Mutating a nanobody against a bacterial PqqD family protein

The starting design was a 125-residue nanobody that sat with its CDR3 loop along a strand of the target, a bacterial PqqD family protein, and against the neighboring helices. The structures and effects described here all came from computational prediction, and none was confirmed by experiment.

Target sequence: MTPTLNHRPVRATTVTTSMVGEEAVLLQPDHGQIKVLNDVGARVWQLADGTRTVRSIVAEICLEYEVEQERAEADTLAFIADLEAKSLLMLEPSAHPGEAASGDP

Starting nanobody: QVQLQESGGGLVQAGGSLRLSCAASGRSISGYGMGWFRQAPGKEREFVAAISADGRSTKYVDSVKGRFTISRDNSKNTVYLEMNSLKPEDTAVYYCGATEDPFTVPVSLSEYDYWGQGTQVTVSS

A model of the two together, with the target as the first chain:
């Protein structure tokens, strides 16, 4: 699936995360796969809790790091696409329009 | 499609130095995590070094820490492995690889989407 700025990424519950300084190591025990994330990747991973759109995550990344908006968007989308392709996270559709965005059944 | 070509291998005496280059073509590597692996005769391909797309995060296998340095020059679409204090145990074919994930430091073989053809490094005692 191709992620968009309106998707809400959510970490797969089967992934174990270990923080090493500002970096992260992700492990899927059933698959034996290890993925090492740099500091920005670890932060995006932590924000991917299903309550934030990719757009919101990019906004946080731009605030916390010296990164241009367009670069942050492109890199975050590419990263999320890689994680989704490896079943490390899932993409939920954007919330319905209006104030019922997050929390809708 | 990205195509990778290693160069800079050769024969060197123990204690010597070599610099490997990995030139990419077809696409810019600016959004790619990159790495070096090596394979000695009769052994499996093993991780040597990796670097994130922005060049800020690197990882090395313990046996090369302090001796090898991975770097990248996105304007030349090239990744380097500077190898110093070479030992006979470093003898192997060295492979360059790339992954399409900009925030990964790709330490595992399975993370790589593209590989070069390899360059031979031989360290004599």
């Amino acid at each position: 699936m191709t992620p968009t700025l309106n998707h809400r990424p959510v970490r797969a519950t089967t992934v174990t995360t270990s923080m090493v300084g500002e970096e992260a190591v992700l492990l899927q025990p059933d698959h034996g796969q290890i993925k090492v994330l740099n500091d920005v990747g670890a932060r995006v991973w932590q924000l991917a809790d299903g309550t934030r759109t990719v757009r919101s995550i990019v906004a946080e990344i731009c605030l916390e790091y010296e990164v241009e908006q367009e670069r942050a968007e492109a890199d975050t989308l590419a990263f999320i696409a890689d994680l989704e392709a490896k079943s490390l996270l899932m993409l939920e559709p954007s919330a319905h329009p209006g104030e019922a965005a997050s929390g809708d059944p | 499609q990205v195509q990778l070509q290693e160069s800079g291998g050769g024969l060197v005496q123990a204690g010597g130095s070599l610099r490997l280059s990995c030139a990419a073509s077809g696409r810019s590597i600016s959004g790619y995590g990159m790495g070096w692996f090596r394979q000695a005769p009769g052994k499996e391909r093993e991780f040597v070094a990796a670097i994130s797309a922005d060049g800020r995060s690197t990882k090395y296998v313990d046996s090369v820490k302090g001796r090898f340095t991975i770097s990248r020059d996105n304007s030349k679409n090239t990744v380097y492995l500077e190898m110093n204090s070479l030992k006979p145990e470093d003898t192997a074919v060295y492979y360059c690889g790339a992954t399409e994930d900009p925030f990964t430091v790709p330490v595992s073989l399975s993370e790589y989407d593209y590989w070069g053809q390899g360059t031979q490094v031989t360290v004599s005692s």

Numbering runs sequentially along each chain, without an antibody scheme. In CDR3, the nanobody's Phe103 and Val105 made backbone hydrogen bonds with the target's Asn38 and Val36, while the Phe103 ring lay among target residues Val40, Gly41, Asp75, Thr76 and Phe79. Nanobody residues Asp101 and Glu111 formed salt bridges with the target's Lys35. From CDR2, Arg56 paired with the target's Asp39, and Ser57 and Lys59 met its Glu23.

The first mutant put tyrosine in place of both Pro102 and Val105, and was predicted to impair binding severely. Pro102 had rested on the target's Asp75 and Phe79, and Val105 on its Val36. The mutant could not be placed reliably on the target. Bulky rings may have crowded the loop, or losing proline may have loosened it, but the two effects could not be separated.

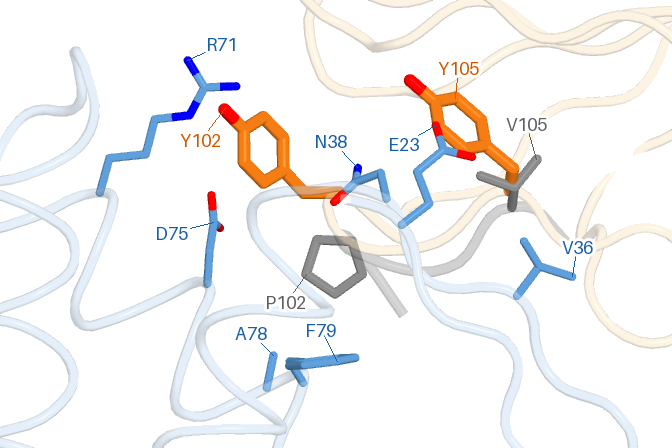
Tyrosines in place of Pro102 and Val105 near target residues Val36, Asp75 and Phe79, with old side chains gray, new ones orange and the target's residues blue. These views use one predicted model apiece and draw its polar contacts as dashes; the discussion ignores those that don't recur across predictions.

Isoleucine in place of Asp101, together with aspartate in place of Phe103, also brought a large predicted loss of binding. No dependable pose emerged. Isoleucine could not keep the salt bridge to the target's Lys35, and aspartate would put a negative charge in a largely nonpolar site beside the target's Asp75. Either could have contributed.

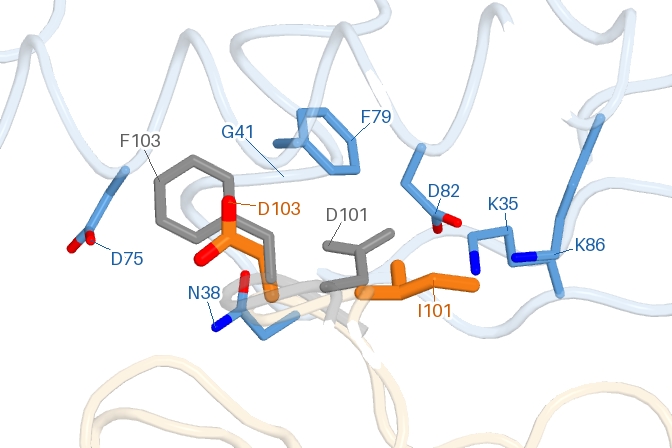
Isoleucine in place of Asp101 and aspartate in place of Phe103, overlaid on the earlier pose near the target's Lys35, Phe79 and Asp82.

Arginine in place of Ser57 was predicted to impair binding badly. The serine had hydrogen bonded to the target's Glu23, and a positive charge might seem a natural partner for that glutamate. The mutant's placement was uncertain, however, so perhaps the long side chain did not fit.

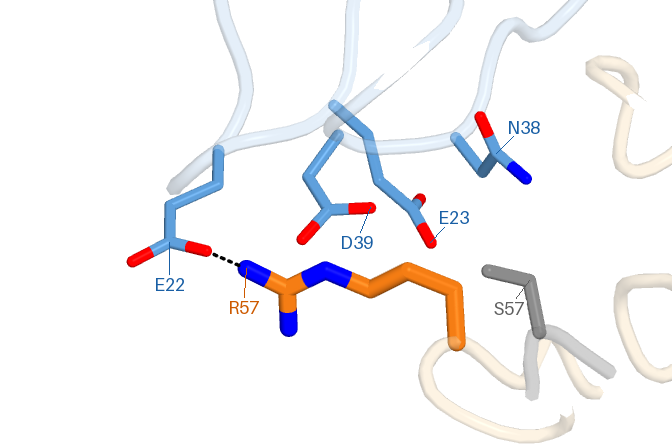
Arginine in place of Ser57, with the target's Glu22, Glu23 and Asp39.

With asparagine in place of Ser57, predicted binding was again impaired, though less severely. Asparagine can donate hydrogen bonds, but this mutant also lacked a trustworthy pose. Its amide may have been the wrong size or shape to meet the target's Glu23 as the hydroxyl had.

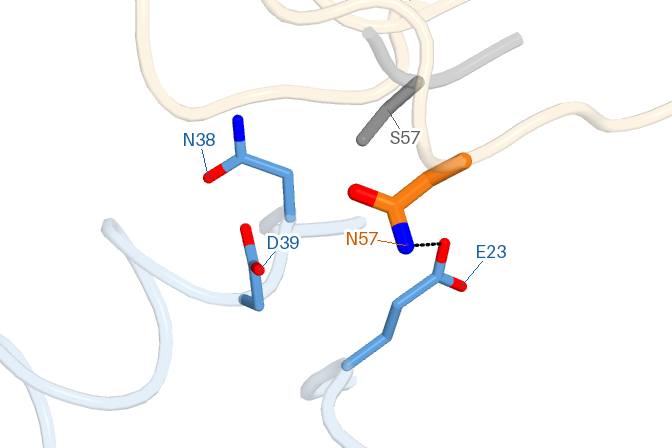
Asparagine in place of Ser57, with the target's Glu23, Asn38 and Asp39.

Aspartate in place of Ser52 and asparagine in place of Asp101 were together predicted to improve binding greatly. Ser52 had only grazed the target's Asn38, whereas Asp52 hydrogen bonded to it. Asp101 had paid for its salt bridge to the target's Lys35 by sitting against the like-charged Asp82. Neutral Asn101 gave up that bridge and hydrogen bonded to Asp82, plausibly turning a repulsion into an attraction. Neither mutation could be credited alone, and both were carried into the best design so far.

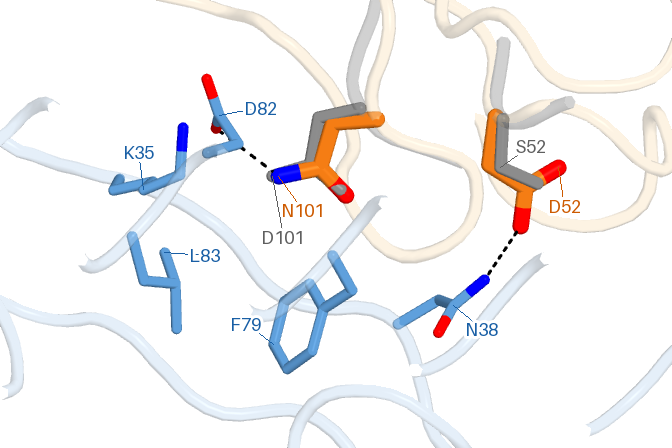
Aspartate in place of Ser52 and asparagine in place of Asp101, with the target's Lys35, Asn38 and Asp82.

The next mutant had arginine in place of both Pro102 and Ser108, and its predicted binding fell far below that of the best design so far. Arg102 still lay on the target's Asp75, Ala78 and Phe79, and added a salt bridge to Asp82 and a backbone hydrogen bond to Asn38. Arg108 traded the serine's hydrogen bond to the target's Ile34 backbone for a salt bridge with Glu23. These contacts belonged to a different pose, suggesting that the new charge pairs came at the expense of the original fit.

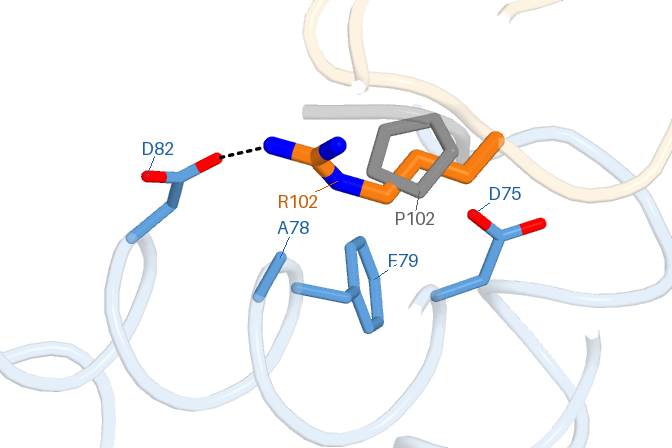
Arginine in place of Pro102, with the target's Asp75, Ala78, Phe79 and Asp82.

Asparagine in place of Gly31, in CDR1, was predicted to improve binding. The glycine had made no consistent contact, and the asparagine only brushed the target's Arg71 and Asp75. A polar amide suits such a charged rim, but contacts this light did not really explain the gain. The mutation was kept.

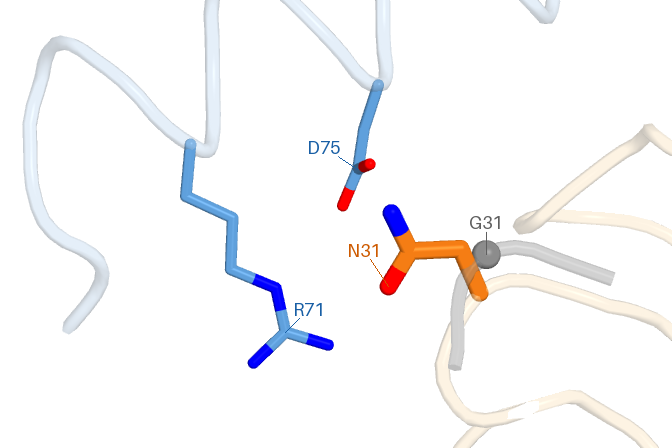
Asparagine in place of Gly31, with the target's Arg71 and Asp75.

Tyrosine in place of Lys59 left predicted binding about the same. The salt bridge to the target's Glu23 gave way to ring packing on its Ile34 and Val36. Elsewhere, the nanobody's Asn31 gained a hydrogen bond to the target's Arg71, and the Pro102 backbone gained one to Asn38. Meanwhile Asn101 lost its hold on the target's Asp82, and Thr104 its bond to the Val36 backbone. Gains and losses apparently balanced, and Lys59 stayed.

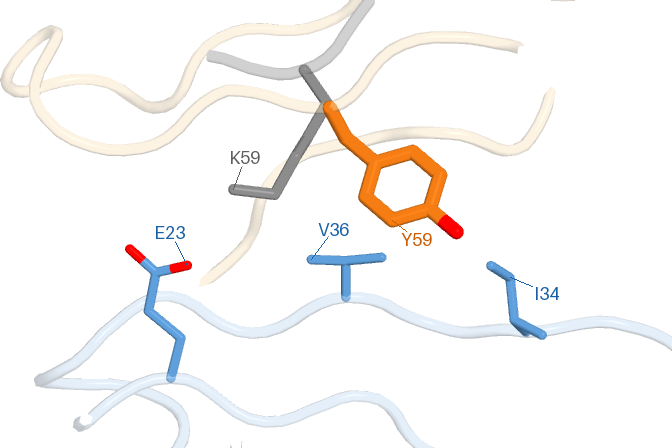
Tyrosine in place of Lys59, with the target's Glu23, Ile34 and Val36.

Combining tyrosine in place of Arg56 with asparagine in place of Thr104 was predicted to impair binding sharply. Arg56 had formed a salt bridge with the target's Asp39, while Tyr56 found no lasting partner. Thr104 had hydrogen bonded to the target's Val36 backbone, while Asn104 only skimmed its surroundings. Asn101 also stopped packing on the target's Asp82. Both loops lost polar anchors, so the damage could not be assigned to one mutation.

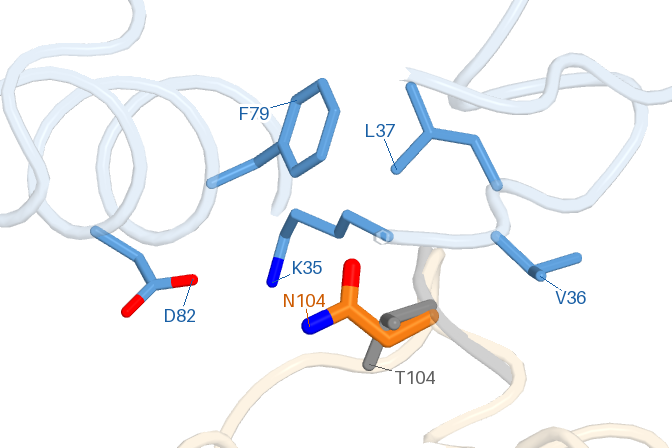
Asparagine in place of Thr104, with the target's Lys35, Val36, Leu37, Phe79 and Asp82.

A large predicted loss of binding followed from aspartate in place of Val107. The valine had covered the target's Ile34 and Val36, but the aspartate hardly reached Val36. Although the nanobody's Thr104 gained packing on the target's Lys35, both it and Ser108 lost their hydrogen bonds to the strand's backbone, and Lys59 lost its salt bridge to Glu23. A carboxylate is costly to strip of water, and placing one on this hydrophobic patch probably unsettled the neighboring contacts.

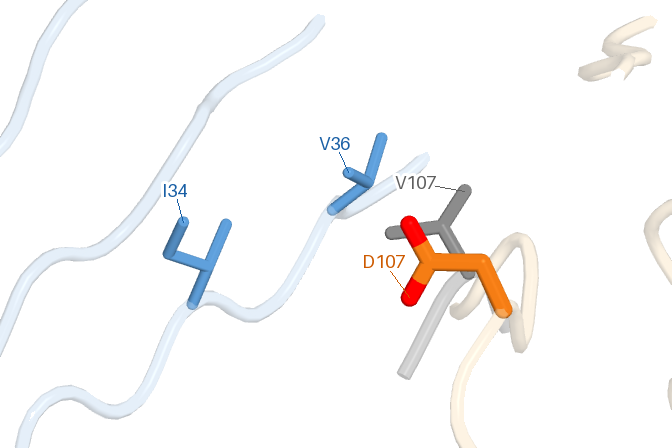
Aspartate in place of Val107, with the target's Ile34 and Val36.

Glycine in place of Ser57 was predicted to impair binding. Without the hydroxyl, the hydrogen bond to the target's Glu23 dwindled to a faint touch. Since arginine and asparagine had also fared worse, the position seemed to need a side chain both small and able to hydrogen bond.

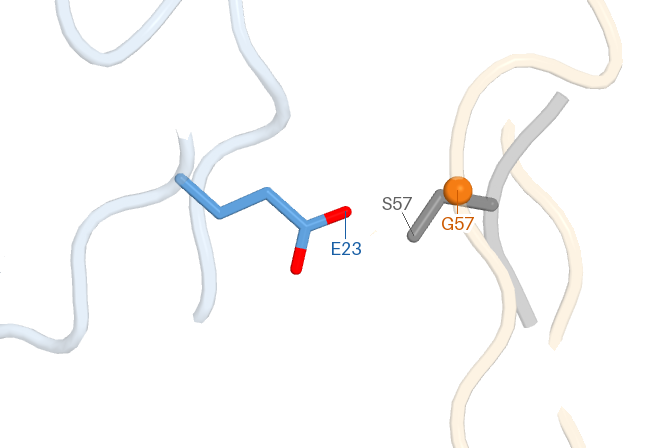
Glycine in place of Ser57, with the target's Glu23.

Predicted binding improved with valine in place of Thr99. The threonine had no stable contact with the target, and the similarly shaped valine came only lightly against its Asp82 and Lys86. The nanobody's Asp113 also ended up near Asp82, which should be unfavorable. The contacts did not account for the improvement, though valine may have supported the base of CDR3. This mutation joined the best design so far.

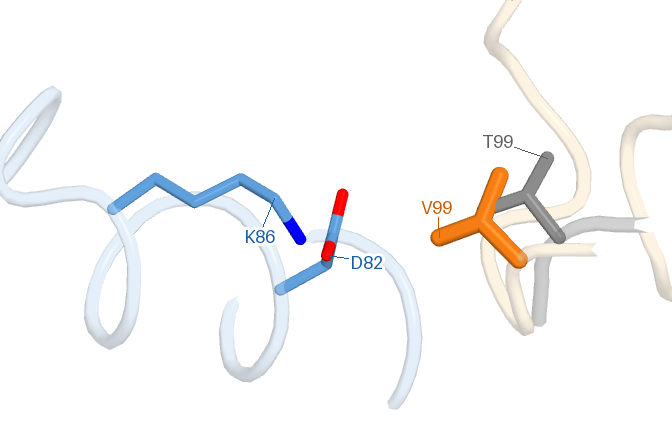
Valine in place of Thr99, with the target's Asp82 and Lys86.

Restoring serine in place of Asp52, along with leucine in place of Pro102, was predicted to impair binding heavily. Ser52 lost the hydrogen bond to the target's Asn38, while Leu102 stayed on Asp75 and gained a backbone bond to Asn38. The nanobody's Asp54 lost a salt bridge with the target's Arg71 and moved near the like-charged Asp39, and Asn101 no longer packed on Phe79 or Asp82. Added packing by Lys59 and Phe103 evidently did not compensate. Either mutation could have caused these shifts.

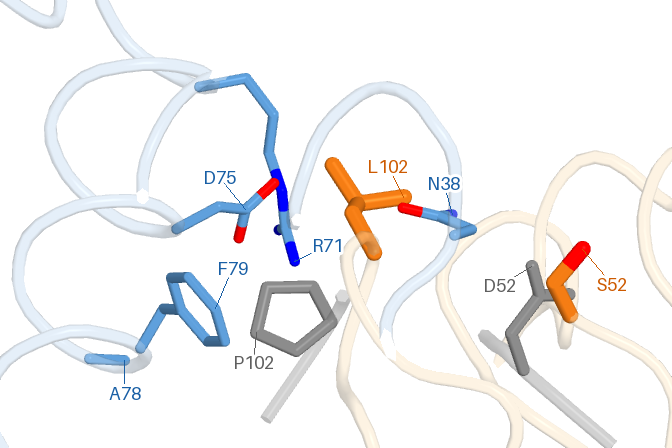
Serine in place of Asp52 and leucine in place of Pro102, with the target's Asn38, Arg71, Asp75 and Phe79.

Arginine in place of Ser110 made little difference to predicted binding. The serine had been in marginal contact with the target's Gln33 and Lys86, and the arginine lay on Gln33 and hydrogen bonded to the target's His31. Such peripheral contacts may barely repay the cost of ordering a flexible side chain. Ser110 was retained.

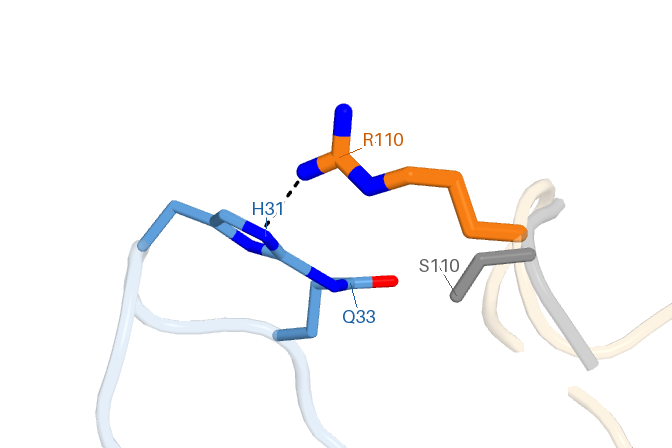
Arginine in place of Ser110, with the target's His31 and Gln33.

With tyrosine in place of Phe103, predicted binding was essentially unchanged. The residue kept its backbone bond to the target's Asn38 and its packing on Val40, Gly41, Asp75 and Phe79. It also reached Val44 and hydrogen bonded to Thr76. That bond may merely have offset the cost of burying a hydroxyl, and phenylalanine remained.

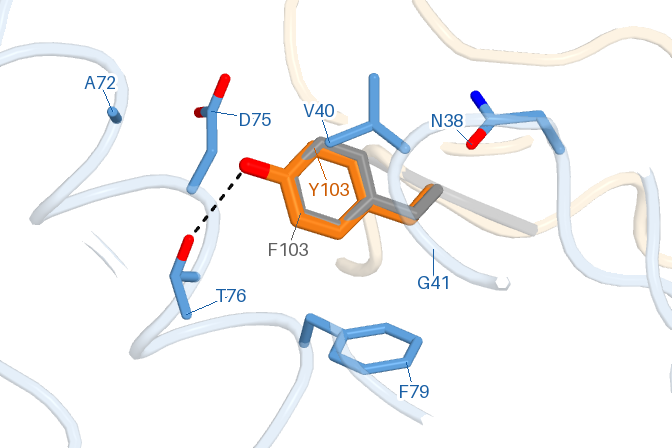
Tyrosine in place of Phe103, with the target's Asn38, Val40, Gly41, Thr76 and Phe79.

Methionine in place of Phe103 was predicted to impair binding. It preserved the same backbone bond and packing partners and also reached the target's Val44, so the contacts alone did not explain the loss. Given that tyrosine was tolerated, a flat, rigid ring probably filled this site better than a flexible chain.

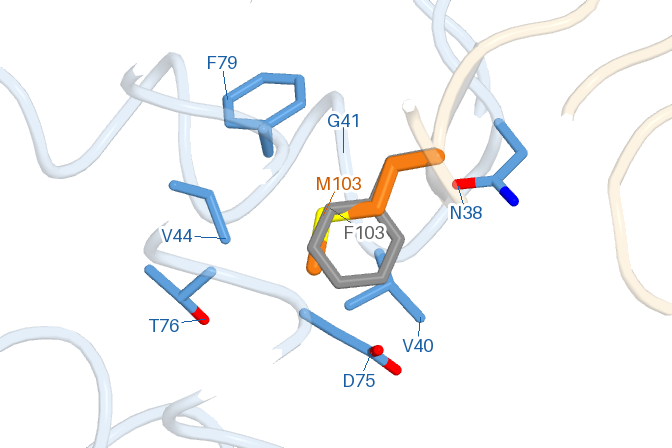
Methionine in place of Phe103, with the target's Val40, Gly41, Val44 and Phe79.

The best design overall had asparagine in place of Gly31, aspartate in place of Ser52, valine in place of Thr99 and asparagine in place of Asp101. It was predicted to bind far better than the start, with a confidently modelled interface.

Final nanobody: QVQLQESGGGLVQAGGSLRLSCAASGRSISNYGMGWFRQAPGKEREFVAAIDADGRSTKYVDSVKGRFTISRDNSKNTVYLEMNSLKPEDTAVYYCGAVENPFTVPVSLSEYDYWGQGTQVTVSS

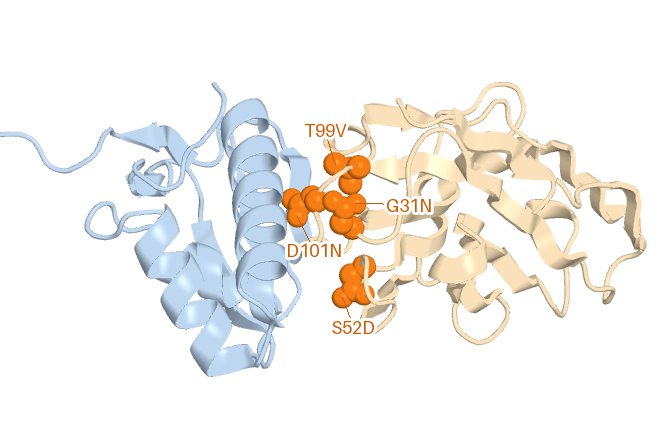
The whole final complex, with the target pale blue, the nanobody pale orange and side chains that differ from the start as orange spheres.

For this target, the predictions favored a CDR3 that hydrogen bonded along the backbone from Ile34 to Asn38, using nanobody residues Phe103, Thr104, Val105 and Ser108. They favored an aromatic ring at nanobody position 103, between the target's Gly41 and Phe79, and a nonpolar side chain at 107 over its Ile34 and Val36. Around that core, they preferred the small hydroxyl of Ser57 facing the target's Glu23, and the pairing of Asp52 at the target's Asn38 with neutral Asn101 at its Asp82. Asn31 and Val99 helped for less clear reasons, while positions 59 and 110 tolerated the replacements tried.

The predictions argued against a negative charge on the hydrophobic patch, against enlarging or removing the side chain at 57, and against methionine at 103. Every mutant that replaced Pro102, or Arg56 opposite the target's Asp39, fared badly, though always with another mutation present, so keeping them was the cautious choice. New salt bridges and hydrogen bonds did not by themselves improve predicted binding, especially when established contacts were lost to make them.